# Paired replacements in a nanobody against the flagellar protein FliS

The target is the flagellar protein FliS from Symmachiella.

Target sequence: MPAADQYLETQVLTAPPEQLHMLVVDGALRFARLGVQALGEANYELSHESFSRSREFVNELINGLKADGDEAMVVNLQAVFGFVYRALVDADGERDAQAATDAIKILEQHRQTWVELMEKISSERPATSTPTPHHALLDEQESPSRSWVS

Starting nanobody, numbered sequentially along the chain: QVQLQQSGGGLVQAGGSLRLSCAASGRTLDILVSGWFRQAPGKEREFVGGINWVNDSTTYADSVRGRFTISRDDAKATVYLQMNSLKPEDTAVYYCATSNRLLISTSPEDYDIWGQGTQVTVSS

The predicted pose of the binder on its target:
Amino acid sequence: MPAADQYLETQVLTAPPEQLHMLVVDGALRFARLGVQALGEANYELSHESFSRSREFVNELINGLKADGDEAMVVNLQAVFGFVYRALVDADGERDAQAATDAIKILEQHRQTWVELMEKISSERPATSTPTPHHALLDEQESPSRSWVS
Amino acid sequence: QVQLQQSGGGLVQAGGSLRLSCAASGRTLDILVSGWFRQAPGKEREFVGGINWVNDSTTYADSVRGRFTISRDDAKATVYLQMNSLKPEDTAVYYCATSNRLLISTSPEDYDIWGQGTQVTVSS
Repeated sequence: MPAADQYLETQVLTAPPEQLHMLVVDGALRFARLGVQALGEANYELSHESFSRSREFVNELINGLKADGDEAMVVNLQAVFGFVYRALVDADGERDAQAATDAIKILEQHRQTWVELMEKISSERPATSTPTPHHALLDEQESPSRSWVS
Repeated sequence: QVQLQQSGGGLVQAGGSLRLSCAASGRTLDILVSGWFRQAPGKEREFVGGINWVNDSTTYADSVRGRFTISRDDAKATVYLQMNSLKPEDTAVYYCATSNRLLISTSPEDYDIWGQGTQVTVSS
């Protein structure tokens, strides 16, 4: 995934760092799910490409964590995403649909935790100890339902 | 290599509606973002709105917000632009475009693959 291309998008709509993090999590989920579907269809070329794409997004999650002040939460998230990454390697190399399913469940749990955290931040002043994604130059993107009012 | 096929344009009275379609084929795994652009005669191509394929989040230009809706059918690899409450000012050639970038861009140069364009004419 071209992180440099994201950095060069100076004319795009900006989004807060927490929304960019969600988008990266959703990318990892989309491609992991496609990989599992492809495995079930014995489409091993698509499965490999999908799992590889998912790992690119997981790597962005890992690289986006910033150990500012050496927080225990950042260390725990790095370990969780490292496990997810390795599970997606096993899903690809061993054609192990269960490893991919485990990775998906962990990503889904993280996604839900992040949604709850973002709701809490929008109703309170943000805590300074919350990890901030690295290179958070964000396009301001709306969810599928936020700006549509017809 | 991705290919885009547009459909759905035409002539409509002011206040009416049209739905444009943009069907992707080929390596659709490479698509992360779709954008809709339009170009009126004598004007530069301008952003209308976009959709992110990873979570279906959307963004709209102010001139169309509340009137236009972008949606996607993942199984058909097709993006739609539903245009309601059309005005003569909406008359243009409409283009869909795709990108392998994660973020929606308002700049046409950030899009790699373009549809052929479809004419929308709104009569007063």

All structures and outcomes below were computed, not measured: each verdict on binding is a prediction taken from a model's own assessment of the interface.

## 1. V to K at position 54 and T to S at position 106

In this binder, V to K at position 54 with T to S at position 106 was predicted to reduce binding severely, so the starting design remained the running best. Binder V54, in CDR2, had packed against target D26, G27 and R30. K54 kept D26 and G27, picked up target L23 and lost R30. S106, in CDR3, gained a contact with target L8, where T106 had made none that lasted. The binder also shifted, and the backbone of its I31 formed a hydrogen bond to target R30. A positive charge placed near R30 may have been unwelcome, though the two replacements were not separated.

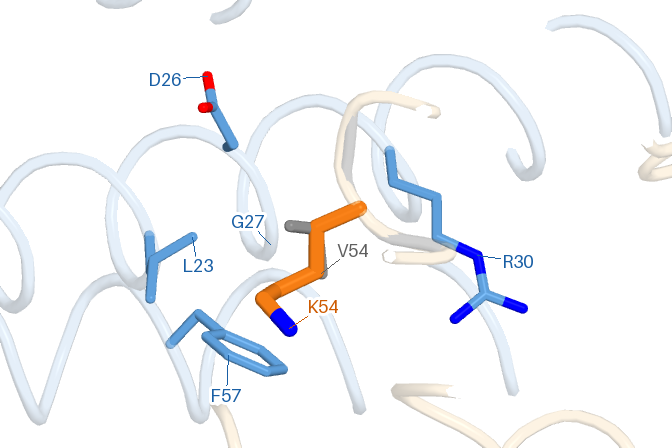
Close-up of V to K at position 54, with the old binder laid onto the new pose (old side chain gray, new one orange, target residues blue), showing target L23, D26, G27, R30 and F57. Only one of the repeated predictions is pictured each time, with dashes for its possible hydrogen bonds; only those that persist from model to model count as bonds in the text.

## 2. L to H at position 29 and R to K at position 101

Here L to H at position 29 with R to K at position 101 was predicted to lower binding by a wide margin, and neither was kept. Binder L29, in CDR1, had rested on target F31, L46 and E49. H29 sat against target L34 and L46 instead, giving up F31 and E49. Position 101, in CDR3, had no lasting contact before or after. As the pose moved, binder V54 lost target R30 and binder N55 lost its hydrogen bond to target D26, while the backbone of binder N100 gained one to target R53. The more polar H was probably a poorer partner for this largely greasy patch.

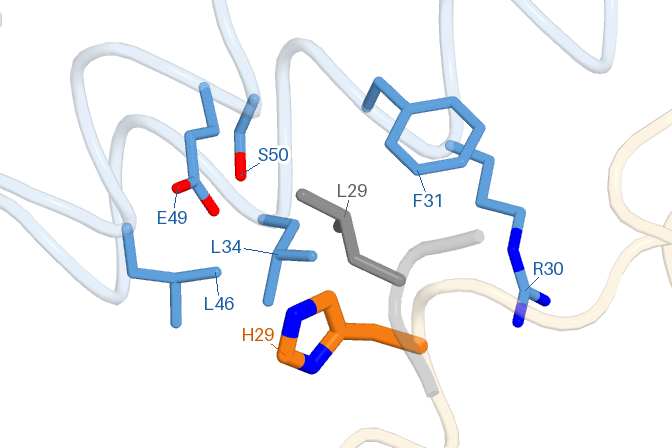
Close-up of L to H at position 29, with target R30, F31, L34, L46, E49 and S50.

## 3. L to Q at position 32 and L to T at position 103

As a variant of the running best, the candidate with L to Q at position 32 and L to T at position 103 was predicted to be a much weaker binder of the target. It was set aside. In CDR1, binder L32 had packed on two aromatic target residues, F31 and F57. In CDR3, binder L103 had made only light contact with target V12, L20 and L23. The model could not place the new candidate reliably, so its contacts cannot be read. Both replacements exchanged a greasy side chain for a polar one, which plausibly weakened the hydrophobic contact, but the share owed to each is unknown.

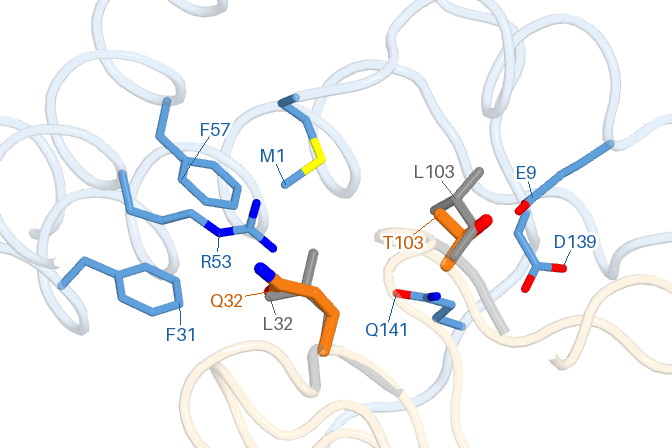
Close-up of L to T at position 103 and L to Q at position 32, with the variant laid onto the earlier design's pose, showing target M1, E9, F31, R53, F57, D139 and Q141.

## 4. L to N at position 103 and S to V at position 105

In this binder, L to N at position 103 with S to V at position 105 was predicted to reduce binding severely, and the running best stood. Both positions lie in CDR3. L103 had lightly touched target V12, L20 and L23, while S105 had no lasting contact. The model again gave no dependable placement for the new side chains. N is polar and suits a greasy surface less well than L, a likely but unproven part of the loss. V at position 105 cannot be cleared or blamed from this pair.

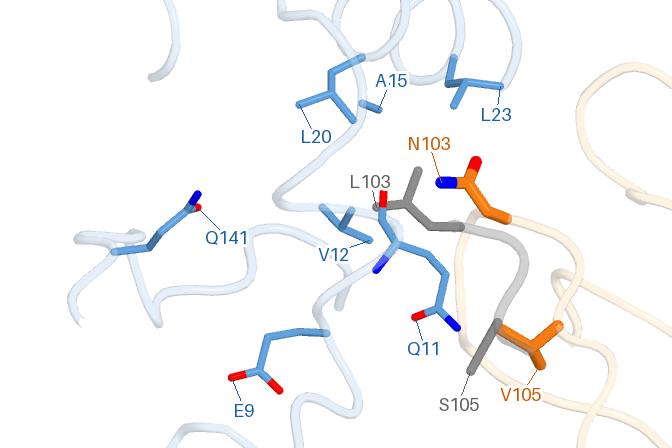
Close-up of L to N at position 103 and S to V at position 105, with target E9, Q11, V12, A15, L20, L23 and Q141.

## 5. N to F at position 100 and S to T at position 105

Here N to F at position 100 with S to T at position 105 was predicted to raise binding plainly, and the candidate became the running best, carrying F100 and T105 forward. Both replacements fall in CDR3. Neither N100 nor F100 held a steady contact with the target. S105 had none either, and T105 only brushed target V12. The binder's pose shifted as well. These contacts do not explain the gain, and nothing here shows which replacement mattered more.

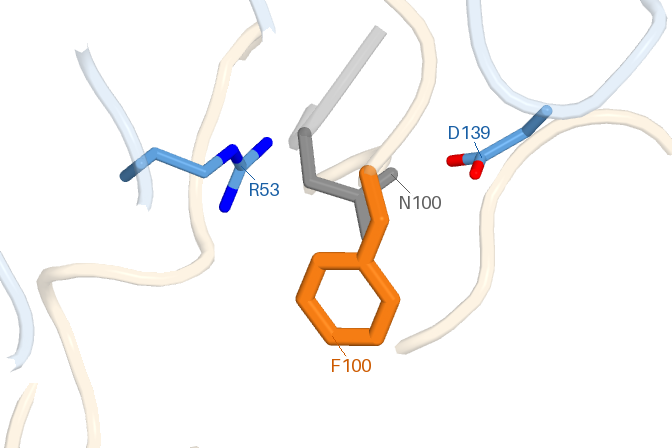
Close-up of N to F at position 100, with target R53 and D139.

## 6. D to Y at position 30 and I to F at position 104

As a variant of the running best, the candidate with D to Y at position 30 and I to F at position 104 was predicted to be a much weaker binder of the target, and both replacements were dropped. Binder D30, in CDR1, had made only a faint contact with target R53, and binder I104, in CDR3, had no steady one. No trustworthy pose was produced for the pair. Y at position 30 removed a negative charge near the positive R53, which may have cost something, but the earlier contact was too slight to account for a loss this large.

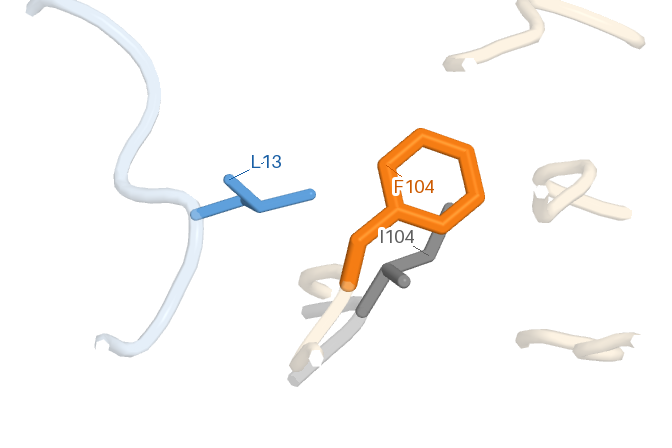
Close-up of I to F at position 104, with target L13.

## 7. V to I at position 54 and L to F at position 103

In this binder, V to I at position 54 with L to F at position 103 was predicted to reduce binding severely, leaving the running best unchanged. Binder V54 had packed on target D26, G27 and R30, and binder L103 now rested on target L20. The new candidate had no reliable pose. Both newcomers were greasy, so loss of hydrophobic character cannot be the explanation. Each was larger than the residue it replaced, and added bulk at one or both positions is a reasonable suspicion.

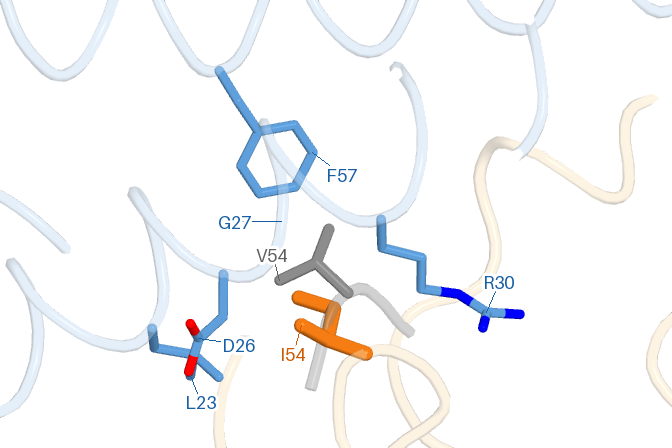
Close-up of V to I at position 54, with target L23, D26, G27, R30 and F57.

## 8. S to T at position 57 and L to F at position 102

Here S to T at position 57 with L to F at position 102 was predicted to lower binding by a wide margin, and the candidate was not adopted. Binder S57, in CDR2, had only grazed target L23. Binder L102, in CDR3, was better engaged, packing on target L23, F57 and L138. The replacements left the model without a dependable pose. F is greasy like L but carries a bulky, flat ring, which may not have suited the space L102 occupied. The smaller change at position 57 was not tested apart from it.

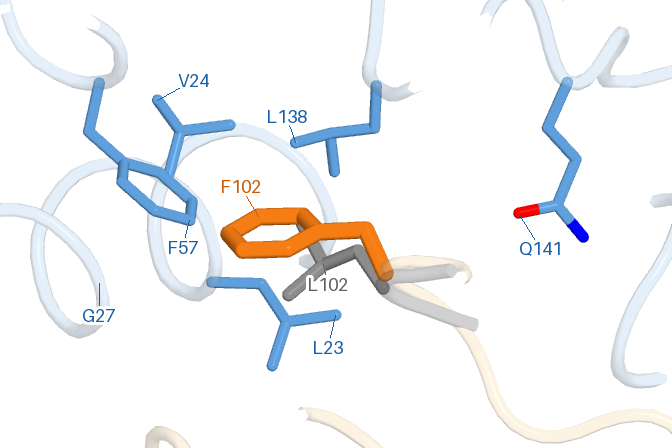
Close-up of L to F at position 102, with the variant laid onto the earlier design's pose, showing target L23, V24, G27, F57, L138 and Q141.

## 9. F to W at position 100 and T to Y at position 106

As a variant of the running best, the candidate with F to W at position 100 and T to Y at position 106 was predicted to be a much weaker binder of the target, so F100 and T106 were retained. Neither CDR3 position touched the target steadily before or after. The effect appeared elsewhere: the pose shifted, and binder L102 lost its packing on target F57. Two larger aromatic side chains may have disturbed the loop that presents L102, although the contacts alone do not establish this.

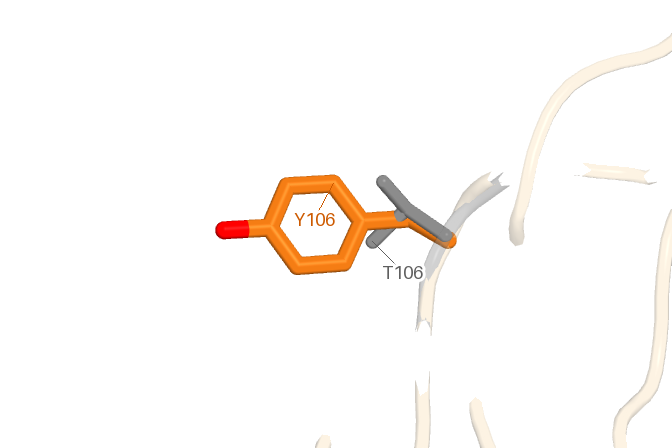
Close-up of T to Y at position 106, with the old binder laid onto the new pose and no target residue close enough to be drawn.

## 10. N to W at position 55 and L to Y at position 102

In this binder, N to W at position 55 with L to Y at position 102 was predicted to reduce binding severely, and the running best held its place. Binder N55, in CDR2, had packed on target D26 and formed a hydrogen bond to it. Binder L102 had packed on target L23, F57 and L138. No reliable pose emerged with the new pair. W is a much larger and mostly greasy replacement for N beside a charged residue, and Y brought an aromatic ring to position 102, as F had. Either could have done the damage.

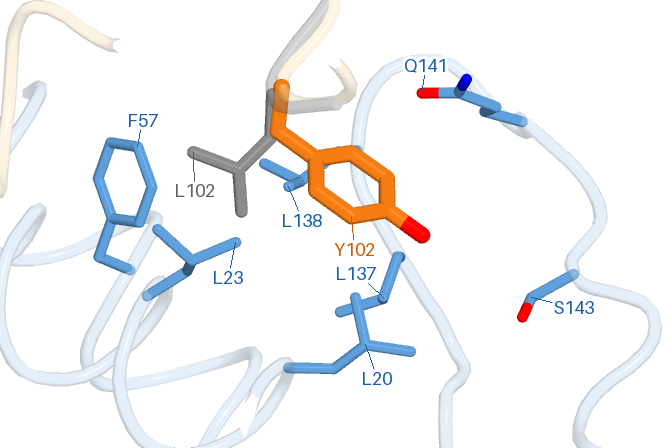
Close-up of L to Y at position 102, with the variant laid onto the earlier design's pose, showing target L20, L23, F57, L137, L138, Q141 and S143.

## 11. F to M at position 100 and R to T at position 101

Here F to M at position 100 with R to T at position 101 was predicted to lower binding plainly, though less drastically than many other pairs, and it was not kept. F100 and M100 both lacked steady contact with the target. Binder R101 had lightly touched target D139 and Q141, and T101 lost even that. The pose shifted too. Replacing R with T removed a positive charge near the negative D139, which might have contributed, but the contact had been weak and position 100 changed at the same time.

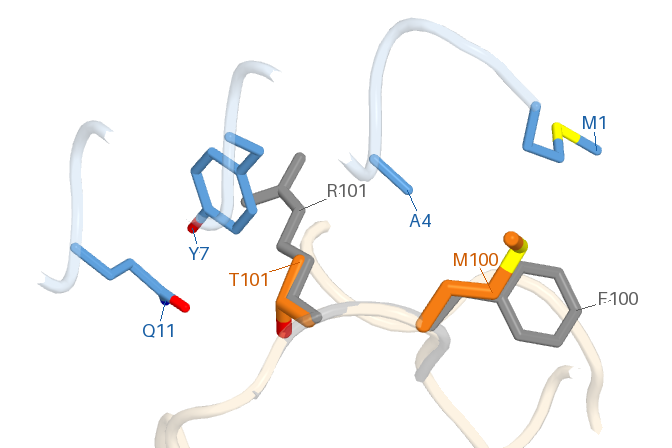
Close-up of R to T at position 101 and F to M at position 100, with the old binder laid onto the new pose, showing target M1, A4, Y7 and Q11.

## 12. L to Y at position 29 and L to E at position 103

As a variant of the running best, the candidate with L to Y at position 29 and L to E at position 103 was predicted to be a much weaker binder of the target, and neither replacement went forward. Binder L29 had packed on target F31, and binder L103 on target L20. The new candidate could not be placed with confidence. E set a negative charge where L had met a greasy residue, a likely penalty. The effect of Y29 could not be judged from this pair.

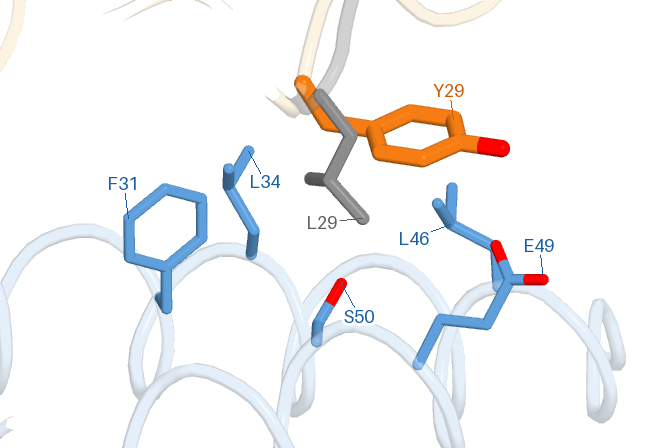
Close-up of L to Y at position 29, with the variant laid onto the earlier design's pose, showing target F31, L34, L46, E49 and S50.

## 13. L to Y at position 29 and S to N at position 107

In this binder, L to Y at position 29 with S to N at position 107 was predicted to reduce binding severely, so L29 and S107 stayed. Y29 left target F31 and packed on target L34 and L46, much as H29 had done. Position 107, in CDR3, had no steady contact either way. Binder L103 gained target V12, but binder V54 lost target R30. The larger, more polar Y was perhaps a poor substitute for L beside F31, with the caveat that N107 came with it.

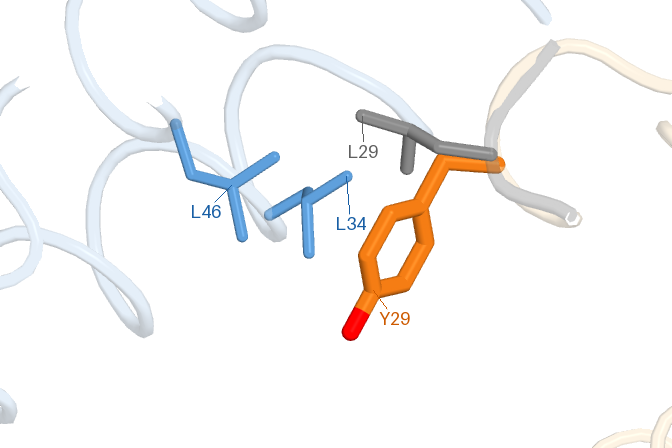
Close-up of L to Y at position 29, with the old binder laid onto the new pose, showing target L34 and L46.

## 14. V to L at position 54 and S to Y at position 107

Here V to L at position 54 with S to Y at position 107 was predicted to lower binding by a wide margin, and the running best was unchanged. Binder V54 had packed on target D26, G27 and R30. L54 kept only G27 and added target F57. Position 107 again had no steady contact, and the pose shifted. The longer L, though as greasy as V, may have been too large to hold the same neighbors. Y107 might also have contributed.

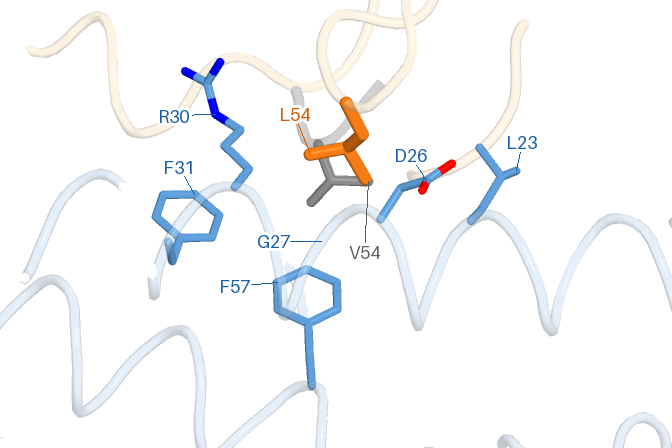
Close-up of V to L at position 54, with target L23, D26, G27, R30, F31 and F57.

## 15. N to M at position 52 and S to D at position 107

As a variant of the running best, the candidate with N to M at position 52 and S to D at position 107 was predicted to be a much weaker binder of the target, and it was discarded. Binder N52, in CDR2, had barely met target L23, whereas M52 packed on it properly. D107 gained target T10. After a shift in pose, the backbone of binder W53 hydrogen-bonded to target R30, binder L103 reached target T14, and the backbones of binder I104 and target L13 were joined by a hydrogen bond. Only V54's contact with target R30 was lost. The contacts do not explain so large a drop.

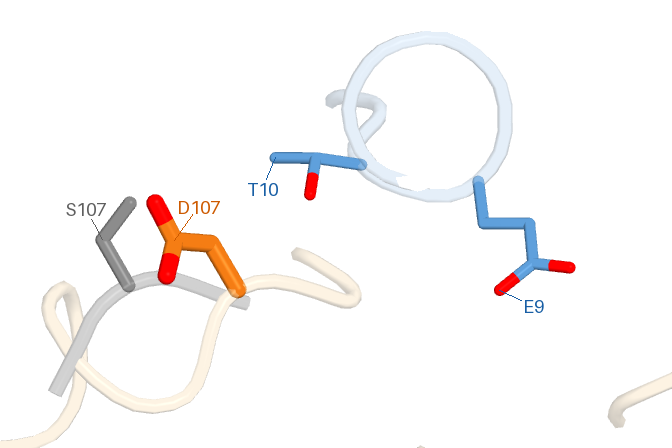
Close-up of S to D at position 107, with target E9 and T10.

## 16. N to D at position 55 and T to P at position 105

In this binder, N to D at position 55 with T to P at position 105 was predicted to reduce binding plainly, and N55 and T105 were retained. Binder N55 had packed on target D26 and hydrogen-bonded to it. D55 lost both and packed on target L23. P105 lost the faint touch on target V12. The pose shifted: binder F100 reached target A4, binder R101 packed on target Q11, and the backbone of binder L102 hydrogen-bonded to that same Q11. Meanwhile binder L32 lost target F31 and V54 lost target R30. Two negative charges, D55 and target D26, would be expected to repel, a likely part of the loss.

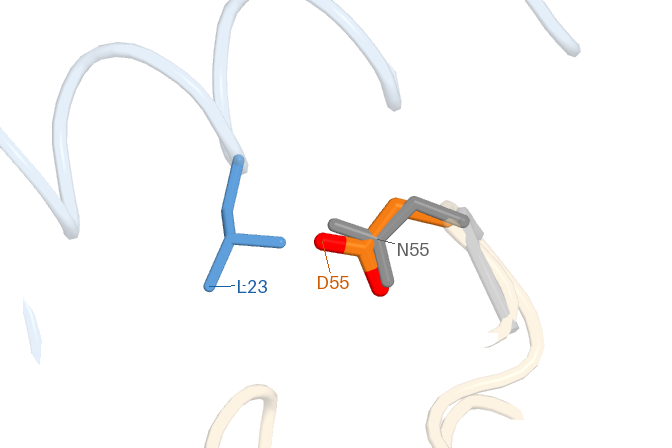
Close-up of N to D at position 55, with the old binder laid onto the new pose, showing target L23.

## 17. N to R at position 52 and R to K at position 101

Here N to R at position 52 with R to K at position 101 was predicted to raise binding plainly, and the candidate became the running best. R52 packed on target L23, which N52 had scarcely touched. K101 lost the light contacts of R101 with target D139 and Q141. The pose shifted, and binder V54 lost target R30. The firmer hold on L23 may have helped, but M52 had made the same contact in a much weaker candidate, so it cannot be the whole explanation. The R to K replacement had also appeared earlier in a losing pair.

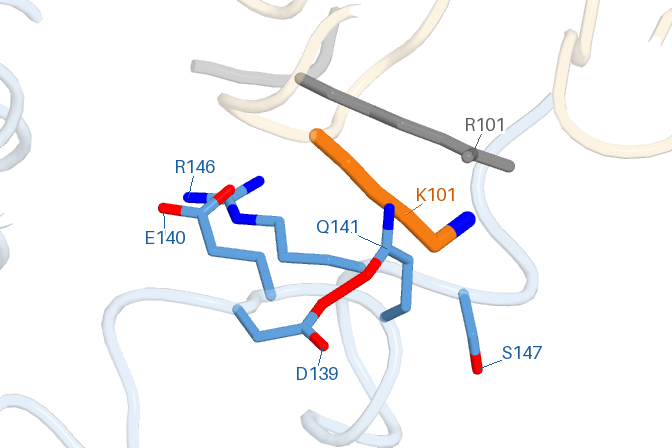
Close-up of R to K at position 101, with target D139, E140, Q141, R146 and S147.

## Final design

The last running best was the overall best, predicted to bind far better than the starting design. It carried R52, F100, K101 and T105.

Final nanobody: QVQLQQSGGGLVQAGGSLRLSCAASGRTLDILVSGWFRQAPGKEREFVGGIRWVNDSTTYADSVRGRFTISRDDAKATVYLQMNSLKPEDTAVYYCATSFKLLITTSPEDYDIWGQGTQVTVSS

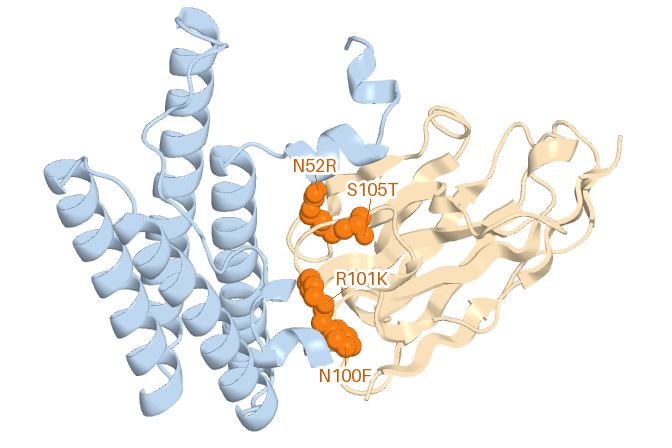
The whole final complex, with the target in pale blue, the binder in pale orange and the side chains that differ from the start as orange spheres.

## What this target wants from a binder

The predictions favor a greasy core on the binder. In the final model, L29 packed on target F31, L46 and E49; L32 on F31 and F57; L102 on L23 and F57; and L103 on L20. Every pair that replaced one of these residues was predicted to be much weaker. L is therefore the safest choice at all four positions, although each was always changed alongside another residue. At position 103, polar T and N, charged E and bulky F all featured in losing pairs. At position 102, the aromatic rings of F and Y did. At position 29, so did H and Y.

CDR2 appears to need a closer match. V54 packed on target D26 and G27, and pairs containing K, I or L there all lost heavily, so a small greasy side chain is favored. N55, which packed on and hydrogen-bonded to target D26, is best left as an uncharged polar residue; pairs with D or W did worse. R52 is favored over N, with the reservation that K101 arrived with it.

Target R30 met binder W53 and formed a salt bridge with binder D74 in the final model. Neither binder residue was varied, so keeping both is prudent rather than proven. V54's contact with R30 seems dispensable, since the final design lacked it.

In the rest of CDR3, F100 with T105 was favored, for reasons the contacts do not show. Pairs with W or M at position 100, or with P at position 105, were weaker. Positions 106 and 107 yielded no gain with any replacement tried, even where new contacts formed. More contacts did not reliably mean better predicted binding, so a new one is worth little if it disturbs the greasy core or the fit around D26.